The target is immunity protein 35 from Pelagibius litoralis, possibly just one domain of it.

Target sequence: MPHDPKILERLRDATAALTRLERGEEPSPEELKAAPKLDWWYLTEHHGALALGGVVTGHPTLPEGAHIYTSCLLWVAEDQRAARTLSRFYRLGTPLDDVLATKN

Starting nanobody, numbered sequentially along the chain: QVQLQESGGGLVQAGGSLRLSCAASGSIGSIYIMGWYRQAPGKQRELVAAIISDGGTIYANSVKGRFTISRDNAANTVYLQMNSLKPEDTAVYYCNVVDLPGGLRPTDYWGQGTQVTVSS

This is the structural model for those sequences.
């Protein structure tokens, strides 16, 4: 099986973030500033784990407006404005359900 | 410009089945979503089912377990298999395609609709 060469770093960062988030802390302003945004996003399964799909902007390595799956979804803010995956925080814009529901 | 052609509607008795097809043609960028909406007289148009470019599917609660959406990517065609039809499924069914032309401004395209009538 291919391995993520940065998996240990991602696990450490995700664990630290989850510890803060589970205590009720919000993502820091710096974390949100660095985060890409997903629009038209939805919950899905990717490689047997819960993930987000969506159209991304502000991703460090992917084209603007690319359709992506995230790594394993670990946390979603109560207001659904932010999420944490194994790899990073995302800002969440318009959910796909809202887009689909408003087509008239 | 993308053009959509629906087919497969008709009259069927409750408990029966129909299969809808919708073929997309024209100047297609990168299709993000293909799906089906329906509208009964006097009601708002509602989502029935959608399939996302990577194969993920979304169904309205009222059709889960009875309807199956699928597609043939090579033919840019989406299908809706409708089983165990009920009179409340009676509506005009519209194909919807969302195209990503360059990835930033999704563009909706709509078919002209095909009538499905389910008799008791």
């Amino acid at each position: 099986m291919p391995h993520d060469p940065k998996i240990l770093e991602r696990l450490r960062d995700a664990t630290a973030a989850l510890t803060r988030l589970e205590r009720g802390e919000e993502p820091s302003p710096e974390e949100l500033k660095a985060a890409p945004k997903l629009d038209w996003w939805y919950l899905t399964e990717h490689h047997g784990a819960l993930a987000l799909g969506g159209v991304v902007t502000g991703h460090p390595t992917l084209p603007e407006g690319a359709h992506i799956y995230t790594s394993c979804l670990l946390w979603v803010a109560e207001d659904q404005r932010a999420a944490r995956t194994l790899s990073r925080f995302y800002r969440l814009g318009t959910p796909l359900d809202d887009v689909l529901a408003t087509k008239n | 410009q993308v053009q959509l052609q629906e087919s497969g509607g008709g009259l069927v008795q409750a408990g029966g089945s129909l299969r809808l097809s919708c073929a997309a043609s024209g100047s297609i960028g990168s299709i993000y979503i293909m799906g089906w909406y329906r509208q009964a007289p006097g009601k708002q148009r509602e989502l029935v089912a959608a399939i996302i470019s990577d194969g993920g599917t979304i169904y309205a609660n009222s059709v889960k377990g009875r309807f199956t959406i699928s597609r043939d990517n090579a033919a840019n065609t989406v299908y809706l298999q409708m089983n165990s039809l009920k009179p409340e499924d009676t509506a005009v069914y519209y194909c919807n395609v969302v195209d990503l032309p360059g990835g930033l401004r999704p563009t909706d395209y709509w078919g002209q609709g095909t009538q499905v009538t389910v008799s008791s």

All structures and outcomes described here are computed predictions, and none is an experimental measurement.

## Variant 1: I31F

Q: What does I31F, in the binder's CDR1, do to the starting design?

A: It is expected to enhance affinity and gives the new working design. I31 has no stable contact, whereas F31 lies against target V55 and H67, probably helped by its broad ring. The pose also moves: binder Y32 leaves target W40 and H67, while binder L100 and P101 engage W40.

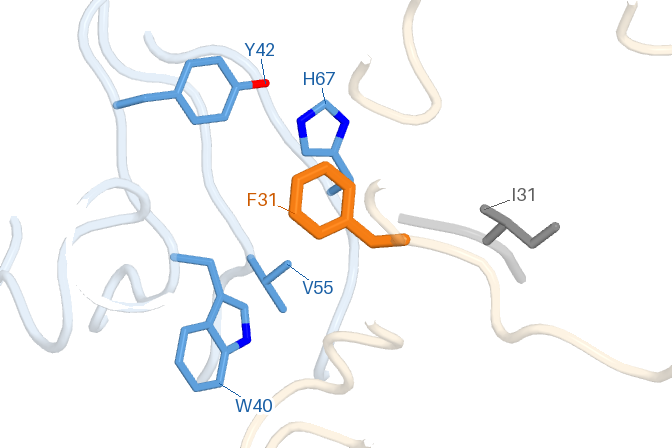
I31F near target W40, Y42, V55 and H67, with the old binder overlaid on the new pose (old side chain gray, new orange, target blue). Dashes in these pictures mark polar contacts in a single prediction; only those that persist from model to model count as bonds in the text.

## Variant 2: I33V

Q: How does trimming a CDR1 side chain with I33V compare with the working design?

A: The variant is superior by the score and is carried forward. I33 touches target L96 and L100, while V33 keeps only L100 here. The smaller group may sit more comfortably against these helical leucines, but the contacts do not show why.

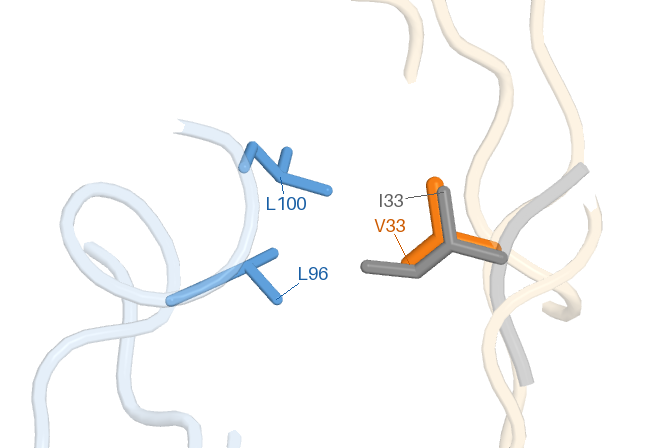
I33V beside target L96 and L100.

## Variant 3: A50L

Q: What follows when A50L enlarges a CDR2 residue?

A: Affinity is expected to fall sharply, so the edit is dropped. A50 just grazes target L100, and L50 finds no lasting partner. The binder repositions, and its Q44 and R45 lose target T102, suggesting that leucine is too bulky here.

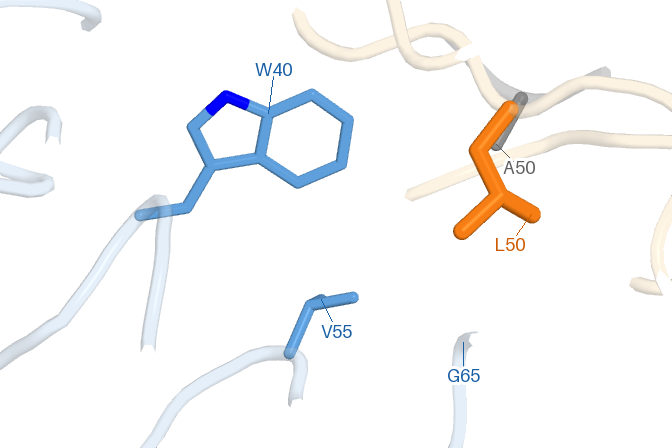
A50L with target W40, V55 and G65, the old binder overlaid on the new pose.

## Variant 4: D54L

Q: How does D54L, which makes a charged CDR2 position hydrophobic, fare?

A: It is inferior by the score and is not kept. D54 hydrogen-bonds to target Y42 and Y69 and touches H67. L54 rests on H67 and Y69, with a backbone hydrogen bond to Y69, but apparently offers too little in exchange for the aspartate's polar contacts.

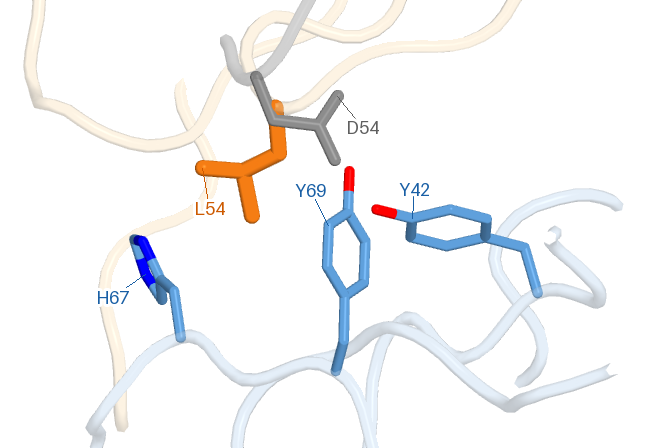
D54L among target Y42, H67 and Y69.

## Variant 5: V98D

Q: What comes of placing an acid in CDR3 with V98D?

A: The variant is far inferior by the score and is discarded. V98 lies against target V99, whereas D98 meets W40 and forms a salt bridge with K103. Meanwhile binder L100 loses target V99 and its backbone hydrogen bond to W40. Partly burying a charge in hydrophobic surroundings may cost more than the salt bridge returns.

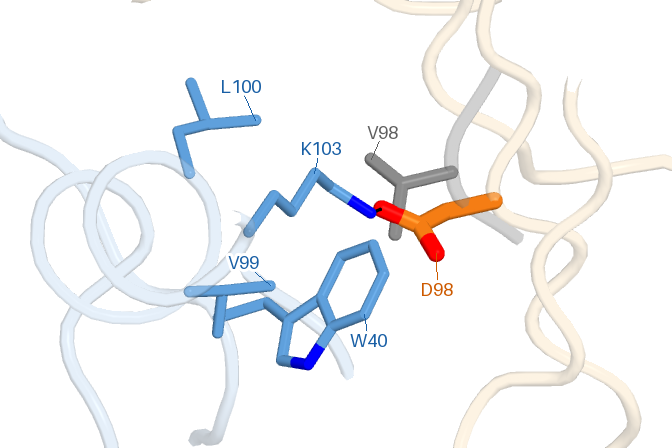
V98D with target W40, V99, L100 and K103.

## Variant 6: N96G

Q: What happens when N96G removes a side chain at the base of CDR3?

A: The edit is expected to reduce affinity, and the working design stands. Binder N96 hydrogen-bonds to target K103, which glycine's missing side chain cannot do. Binder V98 now touches K103, but links to target T102 and W40 are lost, perhaps because glycine loosens the loop's base.

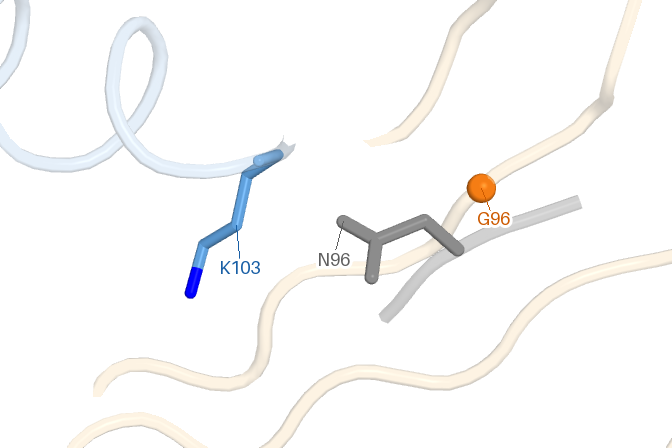
N96G next to target K103.

## Variant 7: D54Y

Q: How does an aromatic residue in CDR2, introduced by D54Y, perform?

A: This variant is superior by the score and becomes the working design. Y54 gives up the aspartate's hydrogen bond to target Y42, stays against H67 and bonds to Y69 through the backbone. Binder L100 gains target L96 but loses V99 and its hydrogen bond to W40. Leucine makes similar contacts at position 54, so the advantage may lie in how a flat ring meets histidine.

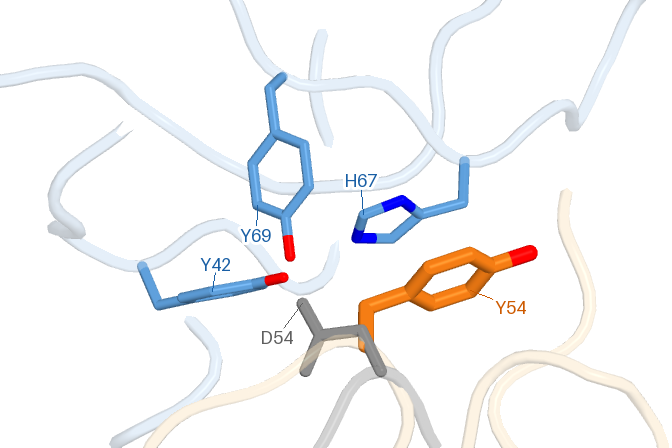
D54Y among target Y42, H67 and Y69.

## Variant 8: G56T

Q: What is the effect of adding a small polar side chain to CDR2 with G56T?

A: Predicted affinity is essentially unchanged, so glycine stays. G56 has no regular partner, while T56 touches target Y42 and hydrogen-bonds to target T44. The added contacts may merely offset the cost of displacing water.

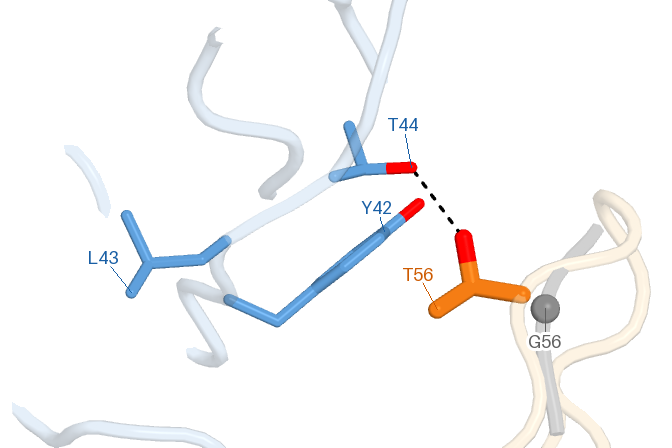
G56T near target Y42, L43 and T44.

## Variant 9: F31G

Q: How does the working design respond to F31G in CDR1?

A: The edit is expected to reduce affinity greatly and is rejected. By now F31 nestles among target W40, Y42, G54, V55 and H67, whereas G31 only brushes H67. Removing the ring presumably leaves this largely aromatic patch uncovered.

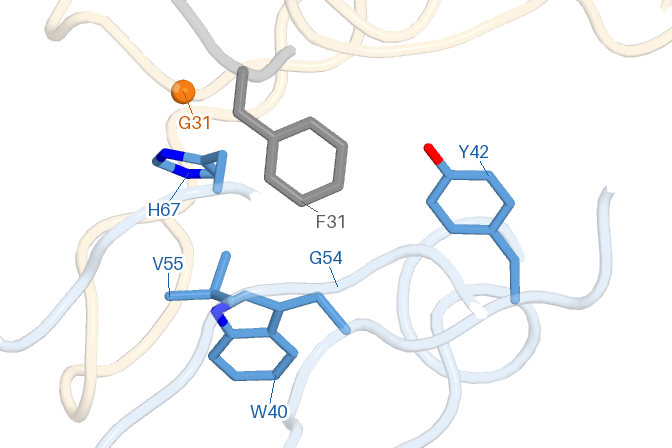
F31G with target W40, Y42, G54, V55 and H67.

## Variant 10: P101D

Q: What does P101D, exchanging a CDR3 proline for an acid, change?

A: The two designs are about level by the score, and proline is retained. Binder P101 makes a backbone hydrogen bond to target W40, while D101 has no persistent contact. That bond therefore seems dispensable on its own.

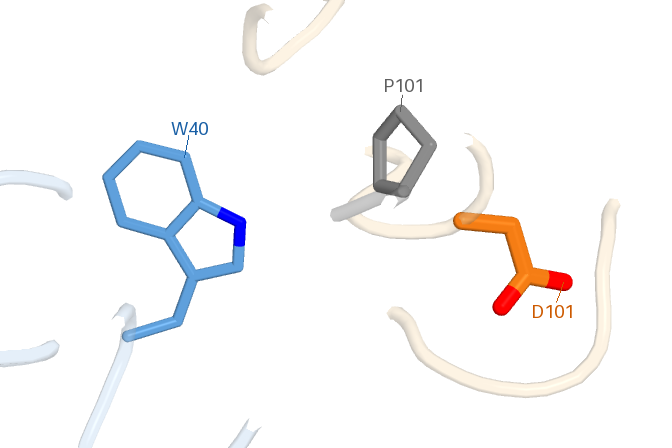
P101D beside target W40.

## Variant 11: L100Y

Q: Where does L100Y, in the binder's CDR3, leave the design?

A: It is far inferior by the score, so leucine remains. Both side chains lie against target W40 and L96. With tyrosine, however, binder P101 loses its hydrogen bond to W40 and binder P106 leaves target V99, suggesting that the larger ring displaces the loop.

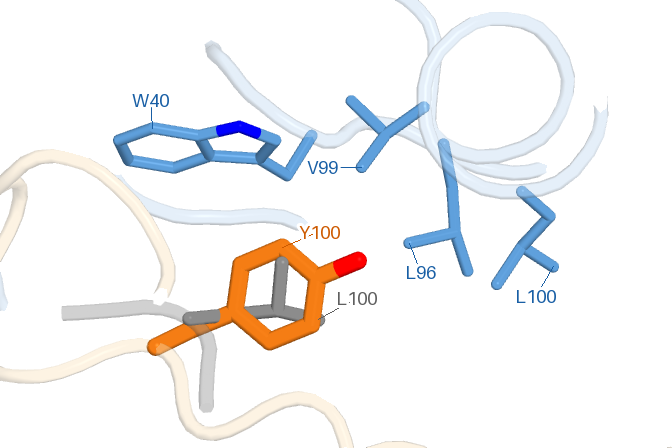
Binder edit L100Y with target W40, L96, V99 and L100.

## Variant 12: I58D

Q: What results from I58D, which adds a negative charge to CDR2?

A: Affinity is expected to decline, and the edit is set aside. I58 makes only glancing contact with target L100, while D58 sits close to target D97. Repulsion between the acids is a likely cause, and backbone hydrogen bonds to target T102 and W40 also disappear.

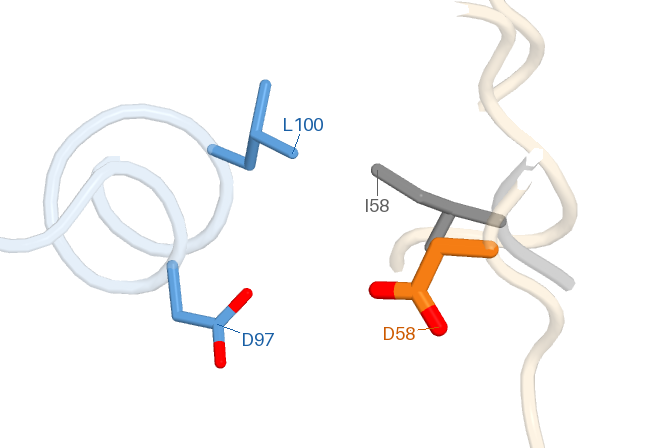
I58D near target D97 and L100.

## Variant 13: F31L

Q: How does leucine compare with phenylalanine in the CDR1 edit F31L?

A: The variant is inferior by the score and is not adopted. L31 still reaches target W40, V55 and H67, but misses Y42 and G54. Leucine preserves the hydrophobic character, yet seems to cover less of the patch than a ring does.

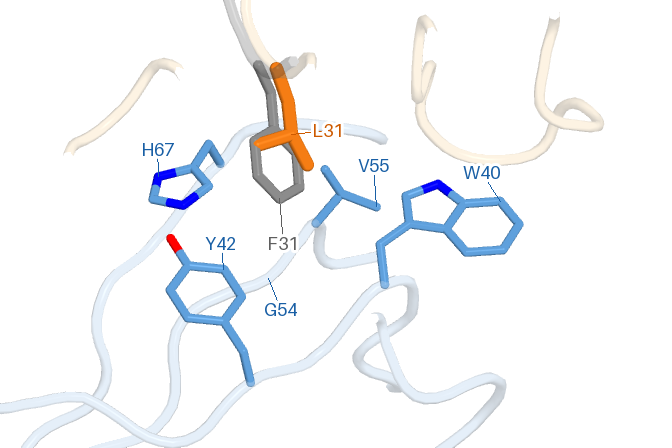
F31L with target W40, Y42, G54, V55 and H67.

## Variant 14: L100W

Q: What does tryptophan bring to the binder's CDR3 in L100W?

A: It is expected to reduce affinity, leaving the working design as it is. W100 keeps leucine's contacts with target W40 and L96, but binder P101 and P106 again lose their links to W40 and V99, respectively. Large rings seem to disturb this loop, though size alone cannot explain why tyrosine fares worse.

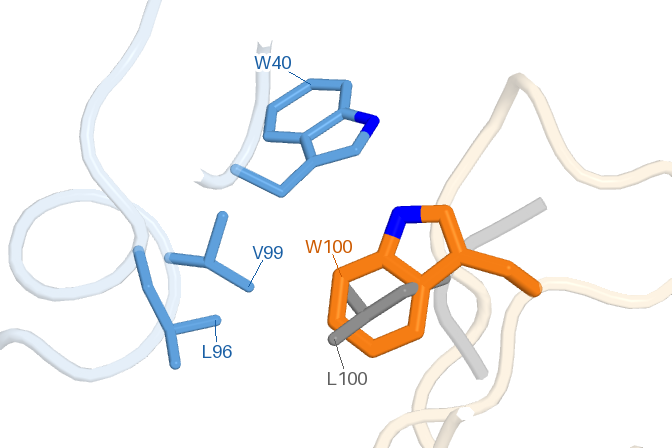
Binder edit L100W with target W40, L96 and V99.

## Variant 15: N96Y

Q: How does the base of CDR3 take the edit N96Y?

A: The variant is far inferior by the score and is abandoned. Binder N96 now only skims target K103, while Y96 presses against it. The pose changes, and binder F31 loses target W40, Y42 and V55 as binder Y32 moves onto W40 and Y42. The added bulk probably pushes the binder out of its favored position.

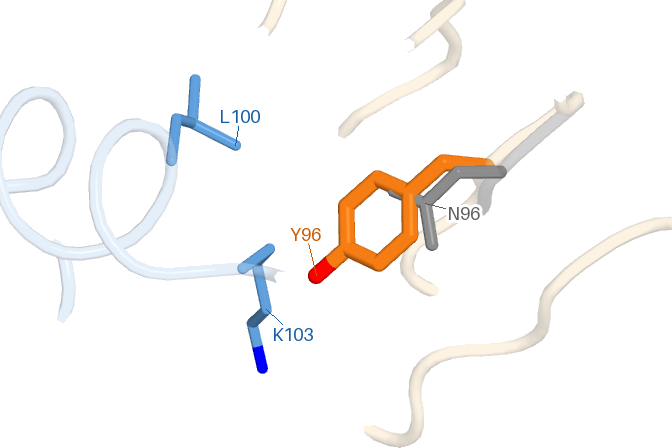
N96Y near target L100 and K103, the old binder overlaid on the new pose.

## Variant 16: F31T

Q: What happens with a small polar residue in CDR1, as in F31T?

A: A large drop in affinity is expected, so phenylalanine stays. Of the patch that F31 covers, T31 touches only target H67, and binder Y54 loses its backbone hydrogen bond to target Y69. Threonine is probably too short and polar to replace the ring.

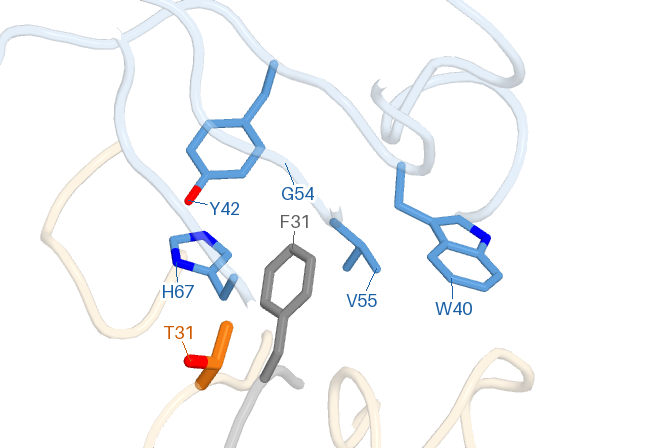
F31T with target W40, Y42, G54, V55 and H67.

## Variant 17: D108N

Q: What is the outcome of neutralizing a CDR3 acid with D108N?

A: It is far inferior by the score and is not carried forward. D108 lies against target K103 and forms a salt bridge with it. The variant yields no reliable pose, so its contacts cannot be read. Because asparagine is similar in size, the missing charge is the likely cause.

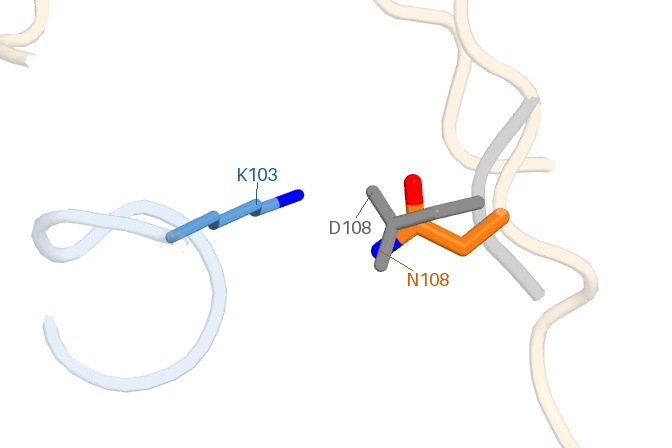
D108N near target K103, the variant overlaid on the earlier design's pose.

## Variant 18: L104R

Q: How does a positive charge in CDR3, from L104R, affect the design?

A: The variant is comparable by the score, and leucine is kept. Either side chain makes only marginal contact with target W40, so the position probably faces mostly solvent. Binder R45 loses its backbone hydrogen bond to target T102, so that loss need not be costly.

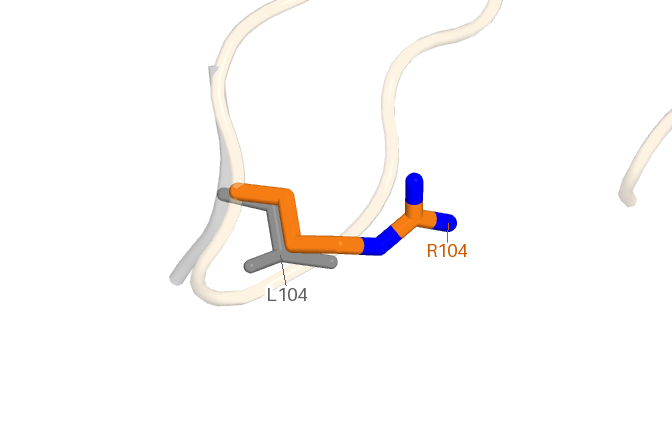
L104R, with no target residue close enough to be drawn.

## Variant 19: V98Q

Q: What does a neutral polar side chain do in the CDR3 edit V98Q?

A: It is expected to reduce affinity and is left out. V98 now lightly touches target V99, L100 and K103. Q98 rests on V99 and hydrogen-bonds to K103, but binder L100 loses target L96. As with aspartate, a polar link to the lysine seems not to repay the disturbance to nearby hydrophobic packing.

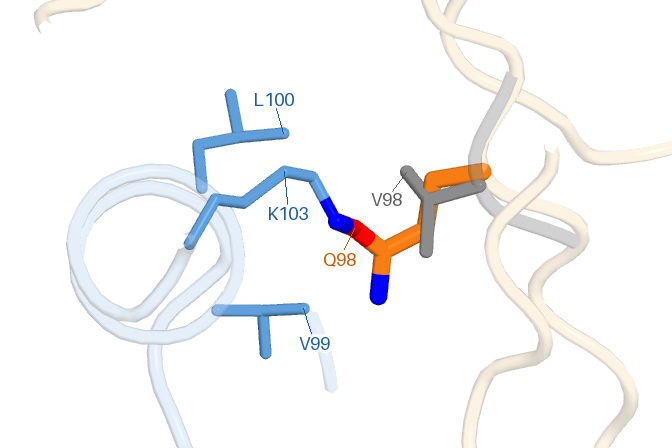
V98Q with target V99, L100 and K103.

## The resulting design

The best design carries I31F/I33V/D54Y. It is far superior to the start by the score, and its interface is predicted with confidence.

Final sequence: QVQLQESGGGLVQAGGSLRLSCAASGSIGSFYVMGWYRQAPGKQRELVAAIISYGGTIYANSVKGRFTISRDNAANTVYLQMNSLKPEDTAVYYCNVVDLPGGLRPTDYWGQGTQVTVSS

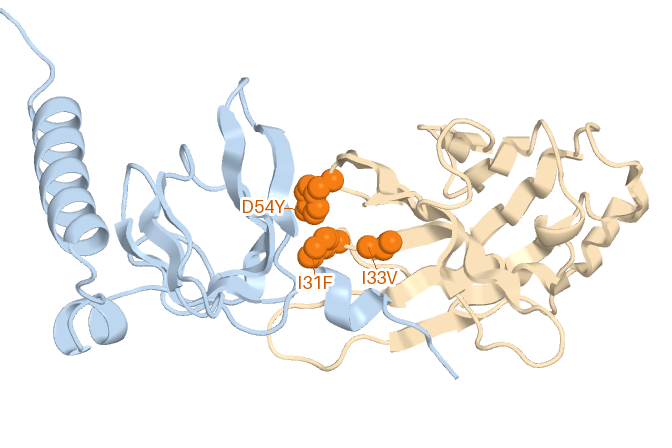
The final complex, with the target pale blue, the binder pale orange and side chains that differ from the start as orange spheres.

## What this target wants

The predictions favor an aromatic ring at binder position 31, covering target W40, Y42, G54, V55 and H67, and a tyrosine at binder position 54 against H67. Around target L96 they favor aliphatic side chains: binder V33, I52 and L100, with V33 also meeting target L100. In CDR3, binder L100 and P106 lie against target W40.

Target K103 appears to need the negative charge of binder D108, with framework Y37 and W110 alongside and a modest asparagine at binder position 96. Binder positions 56, 101 and 104 tolerate the substitutions tried.

The predictions disfavor smaller residues at binder position 31, extra bulk at 50, 96 and 100, glycine at 96, leucine at 54, polar replacements for V98, and an acid at 58 near target D97.